Side-chain chemistry of a minibinder against a DUF374 protein

Covering a patch of mixed chemistry is a problem of matching: nonpolar side chains need close packing, while charged groups and exposed backbone need partners to replace the water they lose. The site here, on a DUF374 domain-containing protein from Candidatus Hydrogenedentes, presents all three. Every structure and change in binding below is a computational prediction, with nothing measured.

Target sequence: MKLPELDYSSPTPFTLKQRIALSIIPPALYGAFSLLFSSCRWHIAGRETVDRVIAEDGGCIVPFWHESMAFAAWIHRGCGGHTLTSYSFDGELAARIVSWFGMAAVRGSSSRGGGEGLRQLVRACELGVAFAGFTLDGPRGPRRVAKPGVAVLAARTGRRIIPLAFSAVPCRRLRSWDRFPVPYPFARIYARYGDPLDPPRNEHPDEIERVRLATEKALNLLHDQTDREADQTRNAADD

Starting minibinder, 66 residues: MTEEEIRERNALYYKSYVAARKNPLLRFYYFLFVQAMPFVFRSGKFRFLEGFFARIIRRKFKKELE

The first mutant changes isoleucine 6 to leucine and tyrosine 17 to glutamate, both in the binder's first helix. Ile6 rests on target Pro4, while Tyr17 hydrogen-bonds to the target backbone at Ile75 and lies against His76 and Cys79. The pair is predicted to be a strongly affinity-reducing change, and the starting design stays. No reliable placement emerges. Trading a ring for a short, charged side chain seems the likelier cause, although neither mutation is tested alone.

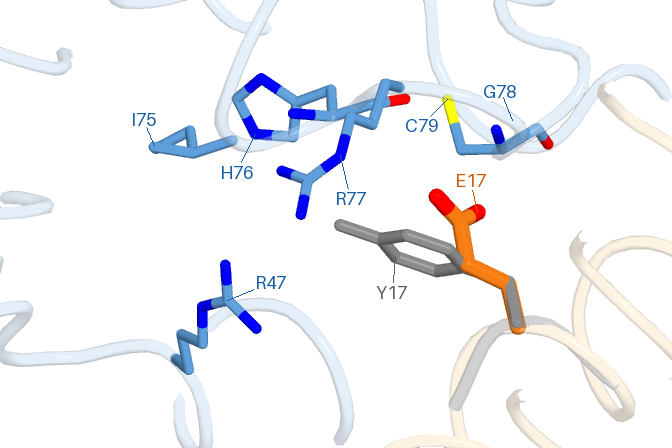
Tyrosine 17 to glutamate near target Ile75, His76 and Cys79, with the old side chain gray, the new one orange and target residues blue. These views use one predicted model apiece and draw its polar contacts as dashes; the discussion ignores those that don't recur across predictions.

Next, glutamate 3 to asparagine accompanies isoleucine 6 to leucine. In the first helix, Glu3 forms a salt bridge with target Arg123 and touches Leu127, and Ile6 meets target Pro4. The binder is predicted to bind about as well as before, and neither mutation is kept. Asn3 retains the packing without the salt bridge, and Leu6 reaches both Pro4 and Leu127 on the target. Unless these effects cancel, both mutations are tolerated, which points to position 17 for the previous loss.

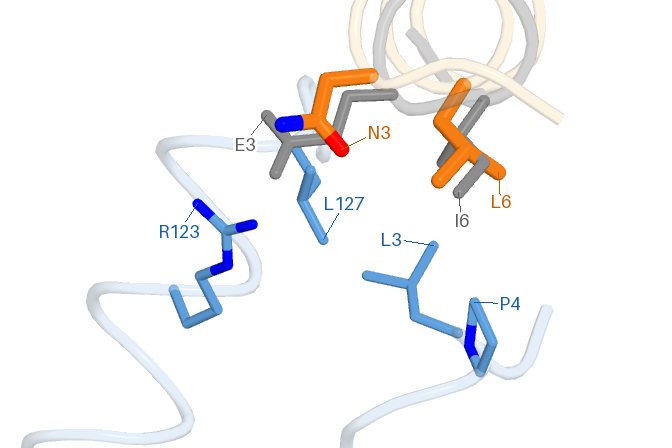
Isoleucine 6 to leucine and glutamate 3 to asparagine, with target Pro4, Arg123 and Leu127.

Tyrosine 17 to serine is paired with glutamate 50 to leucine. Tyr17 lies along target Ile75, His76 and Cys79, whereas Glu50, in the third helix, only grazes target Met1. In the model, the combination seems to hurt binding, and it is dropped. The binder's position is uncertain; serine has a hydroxyl but probably cannot carry it as far as tyrosine does.

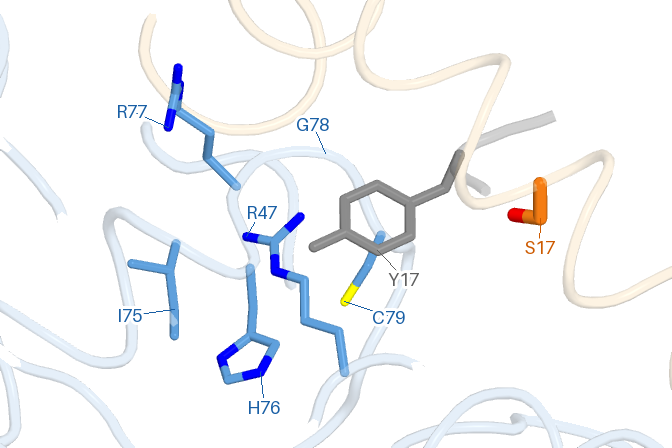
Tyrosine 17 to serine, beside target Ile75, His76 and Cys79.

Phenylalanine 41 to leucine, in the second helix, comes with glycine 51 to aspartate, in the third. Neither original residue has a lasting contact with the target. This variant is computed to be strongly affinity-enhancing and becomes the best design so far. The binder shifts, and Leu41 settles against target Tyr8 and Ala104. Binder Met37 gains target Gly102 and Met103, and binder Ile6 gains Leu127, while binder Gln35 loses its hydrogen bond to the target's Arg77 backbone. Broader packing may explain the gain, though Asp51, which stays off the target, could help by steadying its helix.

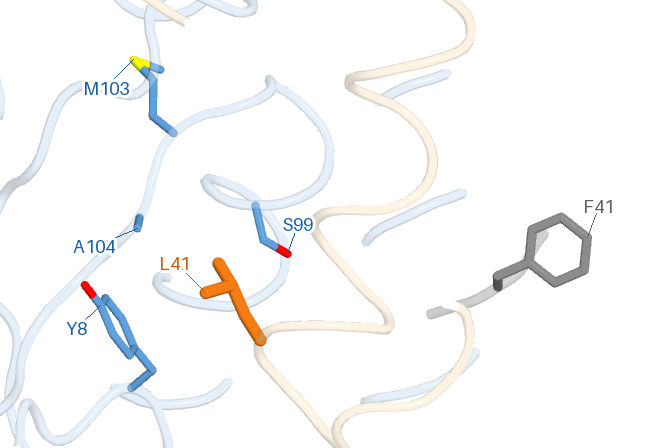
Phenylalanine 41 to leucine, with target Tyr8, Met103 and Ala104.

On this new background, the mutations are methionine 1 to phenylalanine and tyrosine 14 to aspartate. The binder's Met1 has no regular partner, but Tyr14, in the first helix, hydrogen-bonds to target Asp51 and contacts Ile54 and Ala130. The mutant is expected to bind far worse and is set aside. It has no dependable pose, plausibly because aspartate removes the ring and brings a negative charge toward the target's Asp51.

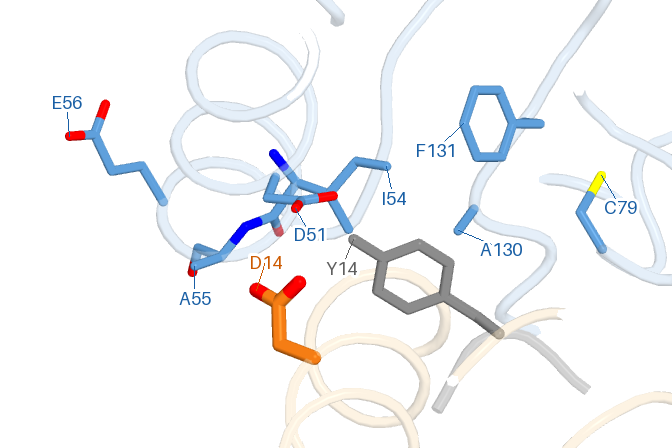
Tyrosine 14 to aspartate, near target Asp51, Ile54 and Ala130.

Isoleucine 6 to tyrosine is combined with tyrosine 30 to lysine. Ile6 touches target Pro4 and Leu127; Tyr30, in the second helix, covers target Gly78 and hydrogen-bonds to its backbone. These mutations seem to hurt predicted binding badly and are not kept. With no trustworthy arrangement to inspect, crowding at position 6 and loss of the ring at 30 both remain possible.

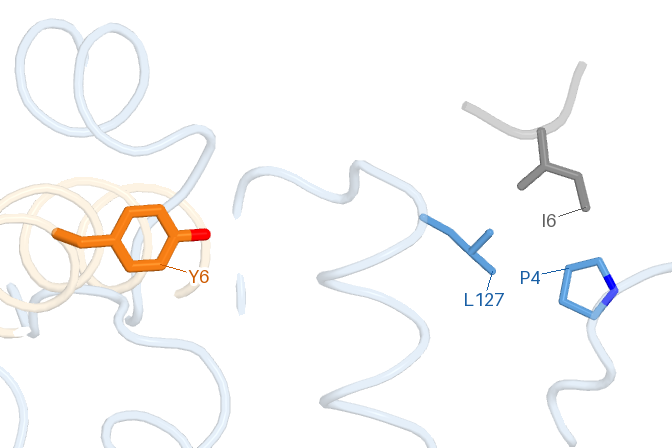
Isoleucine 6 to tyrosine, beside target Pro4 and Leu127.

In the second helix, proline 38 to methionine joins leucine 41 to phenylalanine. Pro38 sits against target Ser99 and Trp100, and Leu41 against target Tyr8 and Ala104. The change is modelled as affinity-reducing and is discarded. Met38 only brushes the surface, Phe41 meets target Lys2 instead, and binder Met37 and Phe39 lose their packing. The helix appears less well seated, despite a new hydrogen bond from its Gln35 to the target's Trp100 backbone.

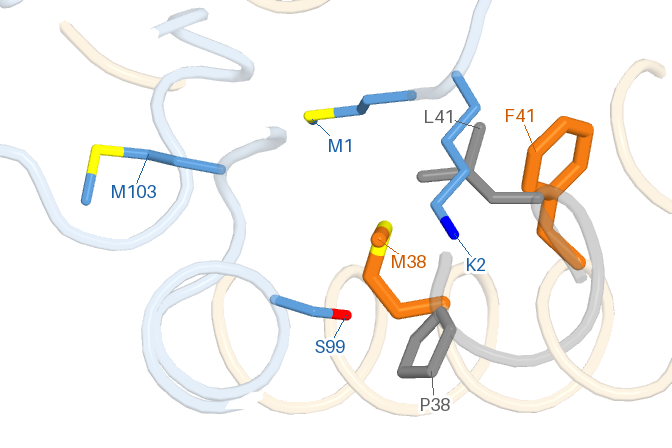
Leucine 41 to phenylalanine and proline 38 to methionine, with target Met1, Lys2, Ser99 and Met103.

Phenylalanine 33 to tyrosine and leucine 41 to tyrosine alter the same helix. Phe33 has no consistent target contact, while Leu41 touches target Tyr8 and Ala104. The prediction is that the mutant binds much the same, so the best design so far stands. Tyr33 remains unengaged and Tyr41 keeps both of leucine's partners, suggesting that there is room for a ring at 41.

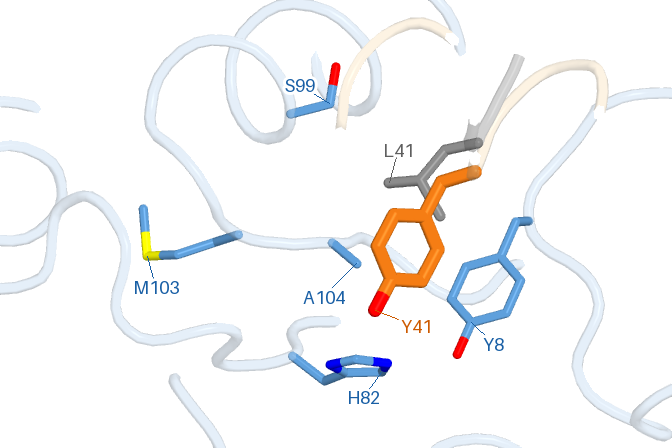
Leucine 41 to tyrosine, near target Tyr8, His82 and Ala104.

The next mutant carries tyrosine 17 to phenylalanine and arginine 21 to tyrosine. Tyr17 bonds to the target's Ile75 backbone. A helical turn away, Arg21 forms a salt bridge with target Asp51 while lying against the like-charged Arg47. The pair seems to hurt computed binding severely and is rejected. No convincing complex forms in the model, perhaps because the hydroxyl at 17 and the charge at 21 disappear together.

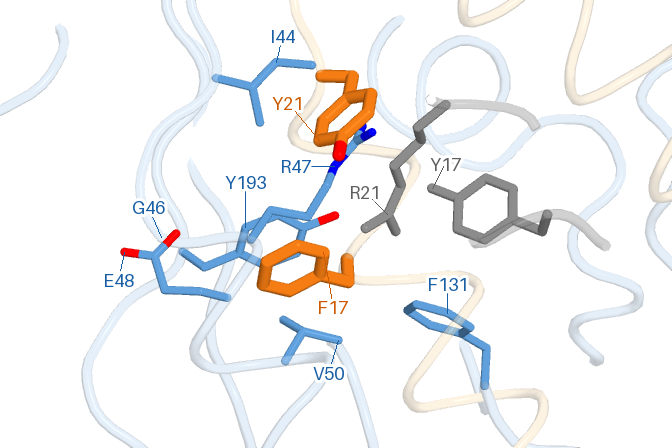
Tyrosine 17 to phenylalanine and arginine 21 to tyrosine, with target Arg47, Val50 and Phe131.

Tyrosine 17 to leucine and arginine 21 to phenylalanine replace the same partners of target Ile75 and Asp51. This too is predicted to be a strongly affinity-reducing change, and both original residues stay. The placement is again unresolved. Nonpolar bulk apparently cannot stand in for these polar contacts, although the share of each position is unknown.

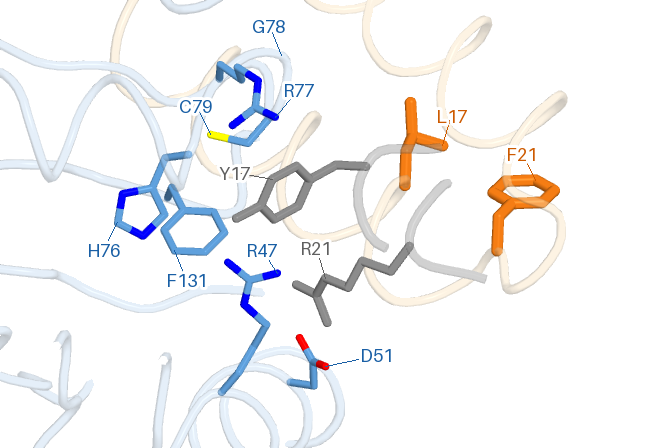
Tyrosine 17 to leucine and arginine 21 to phenylalanine, with target Arg47, Asp51, His76 and Cys79.

Earlier in the first helix, arginine 7 to asparagine comes with tyrosine 13 to glutamine. Arg7 hydrogen-bonds to the target's Glu126 backbone and lies on Leu127, close to Arg123; Tyr13 now touches target Gly80. The mutations are expected to make the binder bind far worse and are left behind. No pose is well supported, but both replacements are smaller and polar, so lost reach and packing are reasonable suspects.

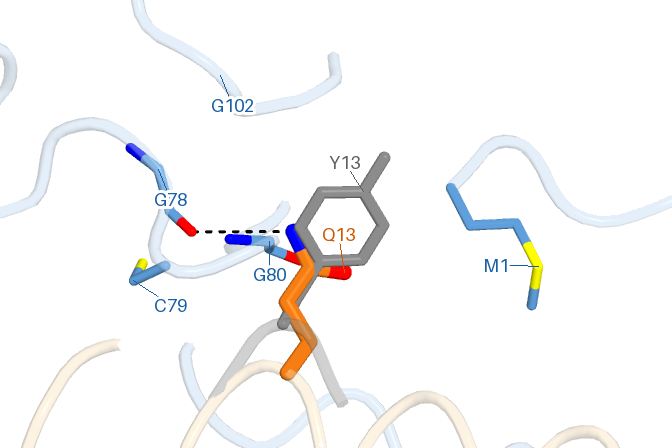
Tyrosine 13 to glutamine, near target Met1, Cys79 and Gly80.

Tyrosine 13 to methionine is paired with tyrosine 30 to phenylalanine. Tyr13 rests on target Gly80, and Tyr30 both covers target Gly78 and bonds to its backbone. The pair seems to help modelled binding and gives the new best design so far. Met13 touches target Met1 as well as Gly80, and Phe30 keeps the packing without the hydrogen bond. That bond appears dispensable, and flexible methionine may fit the target's loop more closely.

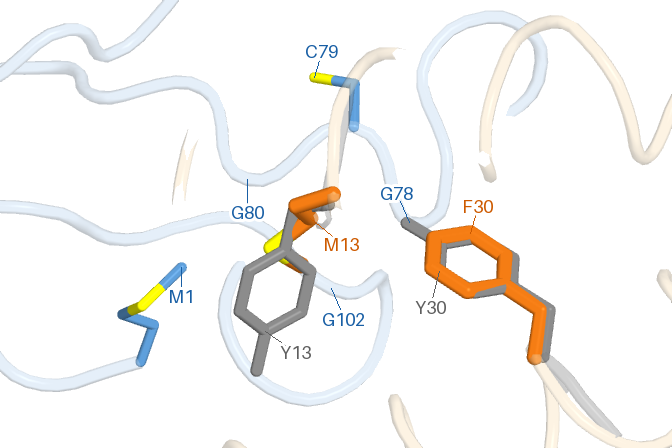
Tyrosine 13 to methionine and tyrosine 30 to phenylalanine, with target Met1, Gly78 and Gly80.

Valine 34 to threonine and glutamate 50 to tryptophan follow. Val34, in the second helix, contacts target Gly78, and Glu50 now hydrogen-bonds to the backbone of target Met1. The variant is computed to be affinity-reducing and is not adopted. Thr34 keeps its contact, but Trp50 finds no stable partner. The cost may come from the lost bond or from placing a hydroxyl where a methyl group packed.

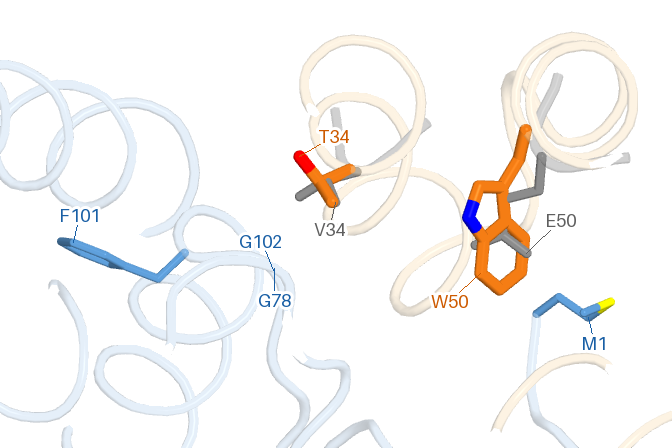
Valine 34 to threonine and glutamate 50 to tryptophan, with target Met1 and Gly78.

Phenylalanine 30 to histidine is tried with lysine 62 to proline. Phe30 lies on target Gly78, while Lys62 sits in a binder loop without a regular target contact. The mutant is predicted to bind better, and both mutations carry forward. His30 hydrogen-bonds to the Gly78 backbone, and binder Ile6 lets go of target Pro4. A compact polar ring may suit this exposed backbone, though an indirect contribution from Pro62 cannot be excluded.

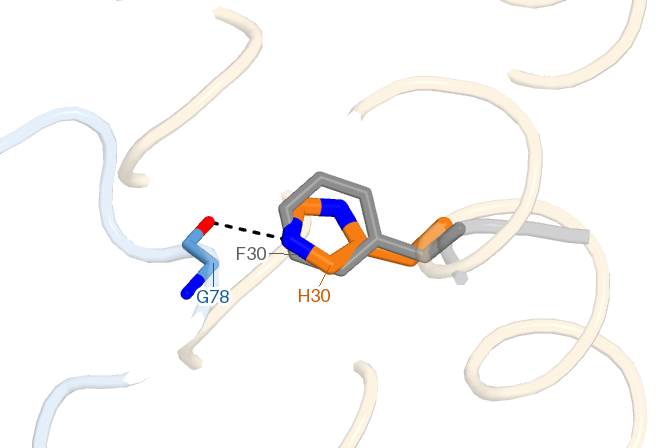
Phenylalanine 30 to histidine, beside target Gly78.

Arginine 7 to isoleucine accompanies methionine 37 to isoleucine. Arg7 bonds to the target's Glu126 backbone and touches Leu127; Met37 spans target Gly102 and Met103. Together they seem to hurt predicted binding greatly and are dropped. Ile7 contacts target Leu127 and Gly128 but offers no side-chain hydrogen bond, and Ile37 loses steady contact. Short, branched side chains probably lack the reach needed, and new packing by binder Ile6 and Glu50 does not compensate.

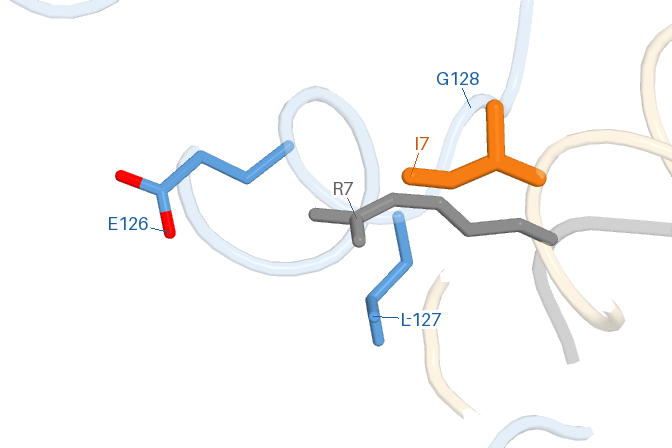
Arginine 7 to isoleucine, with target Glu126, Leu127 and Gly128.

Valine 40 to aspartate and arginine 42 to glutamate put two acids in the second helix. Val40 has no persistent partner, and Arg42 lies against target Arg96 despite their like charges. The change is modelled as affinity-reducing and is not kept. Glu42 gains a salt bridge to Arg96, Asp40 stays off the target, and binder Gln35 bonds to the target's Trp100 backbone, while binder Met13 loses a contact with target Cys79. These contacts do not readily explain the loss.

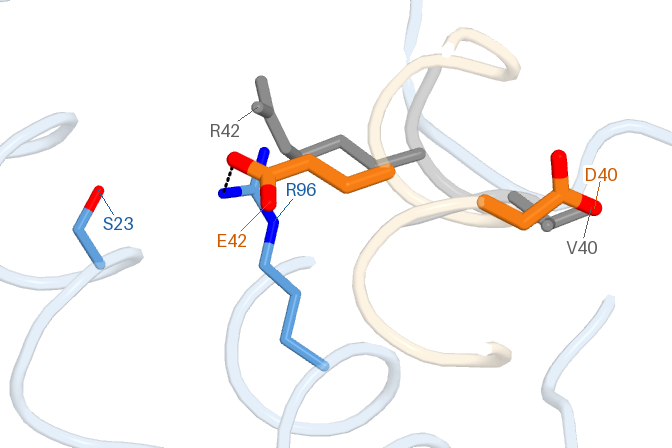
Arginine 42 to glutamate and valine 40 to aspartate, with target Ser23 and Arg96.

Glutamate 3 to methionine is combined with methionine 13 to glycine. At this stage Glu3 touches target Leu3 and Leu127, and Met13 covers target Cys79 and Gly80. The mutant is expected to bind far worse and is set aside. It cannot be placed with confidence. Glycine removes the side chain and tends to loosen helices, making it the likelier cause, though position 3 may contribute.

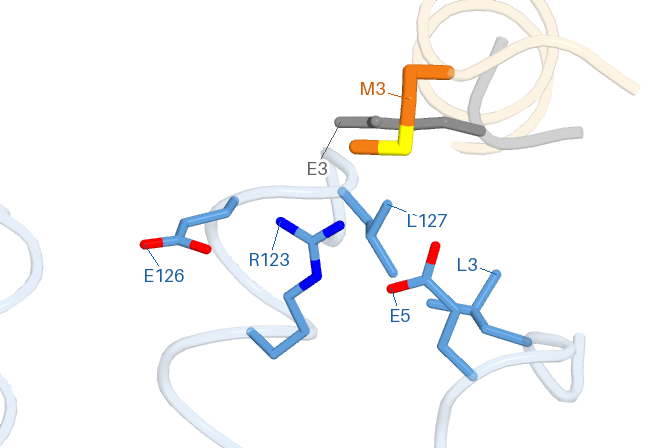
Glutamate 3 to methionine, near target Leu3, Arg123 and Leu127.

Glutamate 3 to isoleucine comes with leucine 41 to tyrosine. Glu3 contacts target Leu3 and Leu127, and Leu41 target Tyr8 and Ala104. The pair seems to hurt computed binding, leaving the best design so far unchanged. Tyr41 holds both contacts, but Ile3 only skims target Arg123 and Leu127, and binder Met13 loses target Cys79. Since Tyr41 appeared tolerated earlier, suspicion falls on isoleucine.

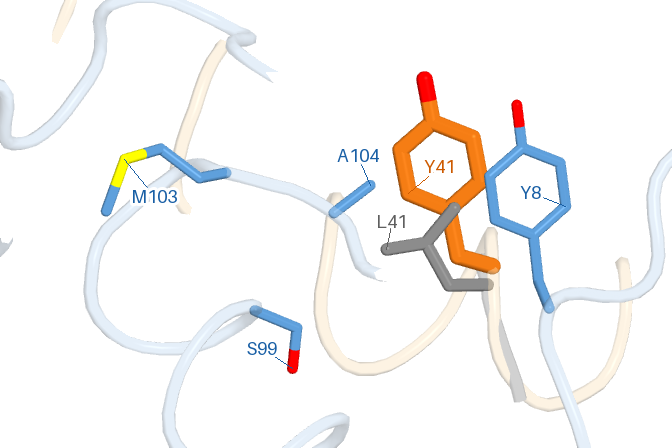
Leucine 41 to tyrosine, with target Tyr8, Met103 and Ala104.

The best design overall carries tyrosine 13 to methionine, tyrosine 30 to histidine, phenylalanine 41 to leucine, glycine 51 to aspartate and lysine 62 to proline. It is predicted to bind far better than the start, through a confidently modelled interface.

Final sequence: MTEEEIRERNALMYKSYVAARKNPLLRFYHFLFVQAMPFVLRSGKFRFLEDFFARIIRRKFPKELE

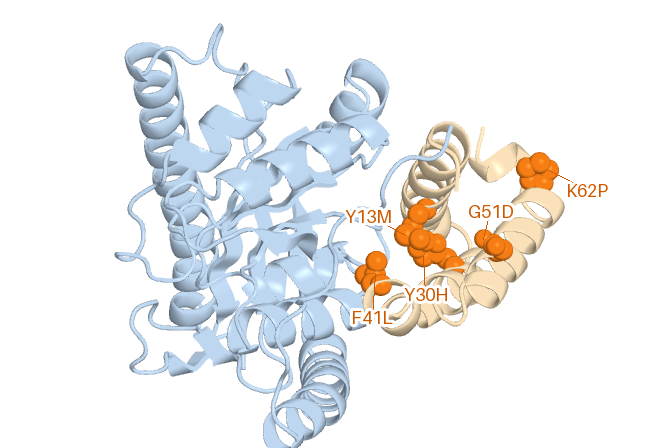
The whole final complex, with the target pale blue, the binder pale orange and side chains that differ from the start as orange spheres.

The predictions favor a first helix whose polar groups reach the target while the rest of each side chain packs. Binder Arg7 and Asn10 bond to the target backbone at Glu126 and Leu127, binder Tyr14 and Arg21 engage target Asp51, and binder Tyr17 bonds to target Arg47 and the Ile75 backbone. Around them, the binder's Ile6, Met13 and Val18 supply nonpolar contact, and designs with glutamate or asparagine at 3 fare better than those with a hydrophobic residue there.

On the second helix, the predictions favor a ring at 30, with histidine bonding to the target's Gly78 backbone in the best design, followed by a nonpolar face. Binder Val34 meets target Gly78, Met37 covers target Gly102 and Met103, Pro38 and Phe39 lie against target Trp100, and leucine or tyrosine at 41 reaches target Tyr8 and Ala104.

Because the mutations come in pairs, warnings about single positions are inferences. The predictions argue against shortening the binder's side chains at 7 and 37, putting acids at 14 or 17, stripping the polar groups from 17 and 21, or placing glycine at 13. They also disfavor acids at 40 and 42 together, even though that pairing gains a salt bridge.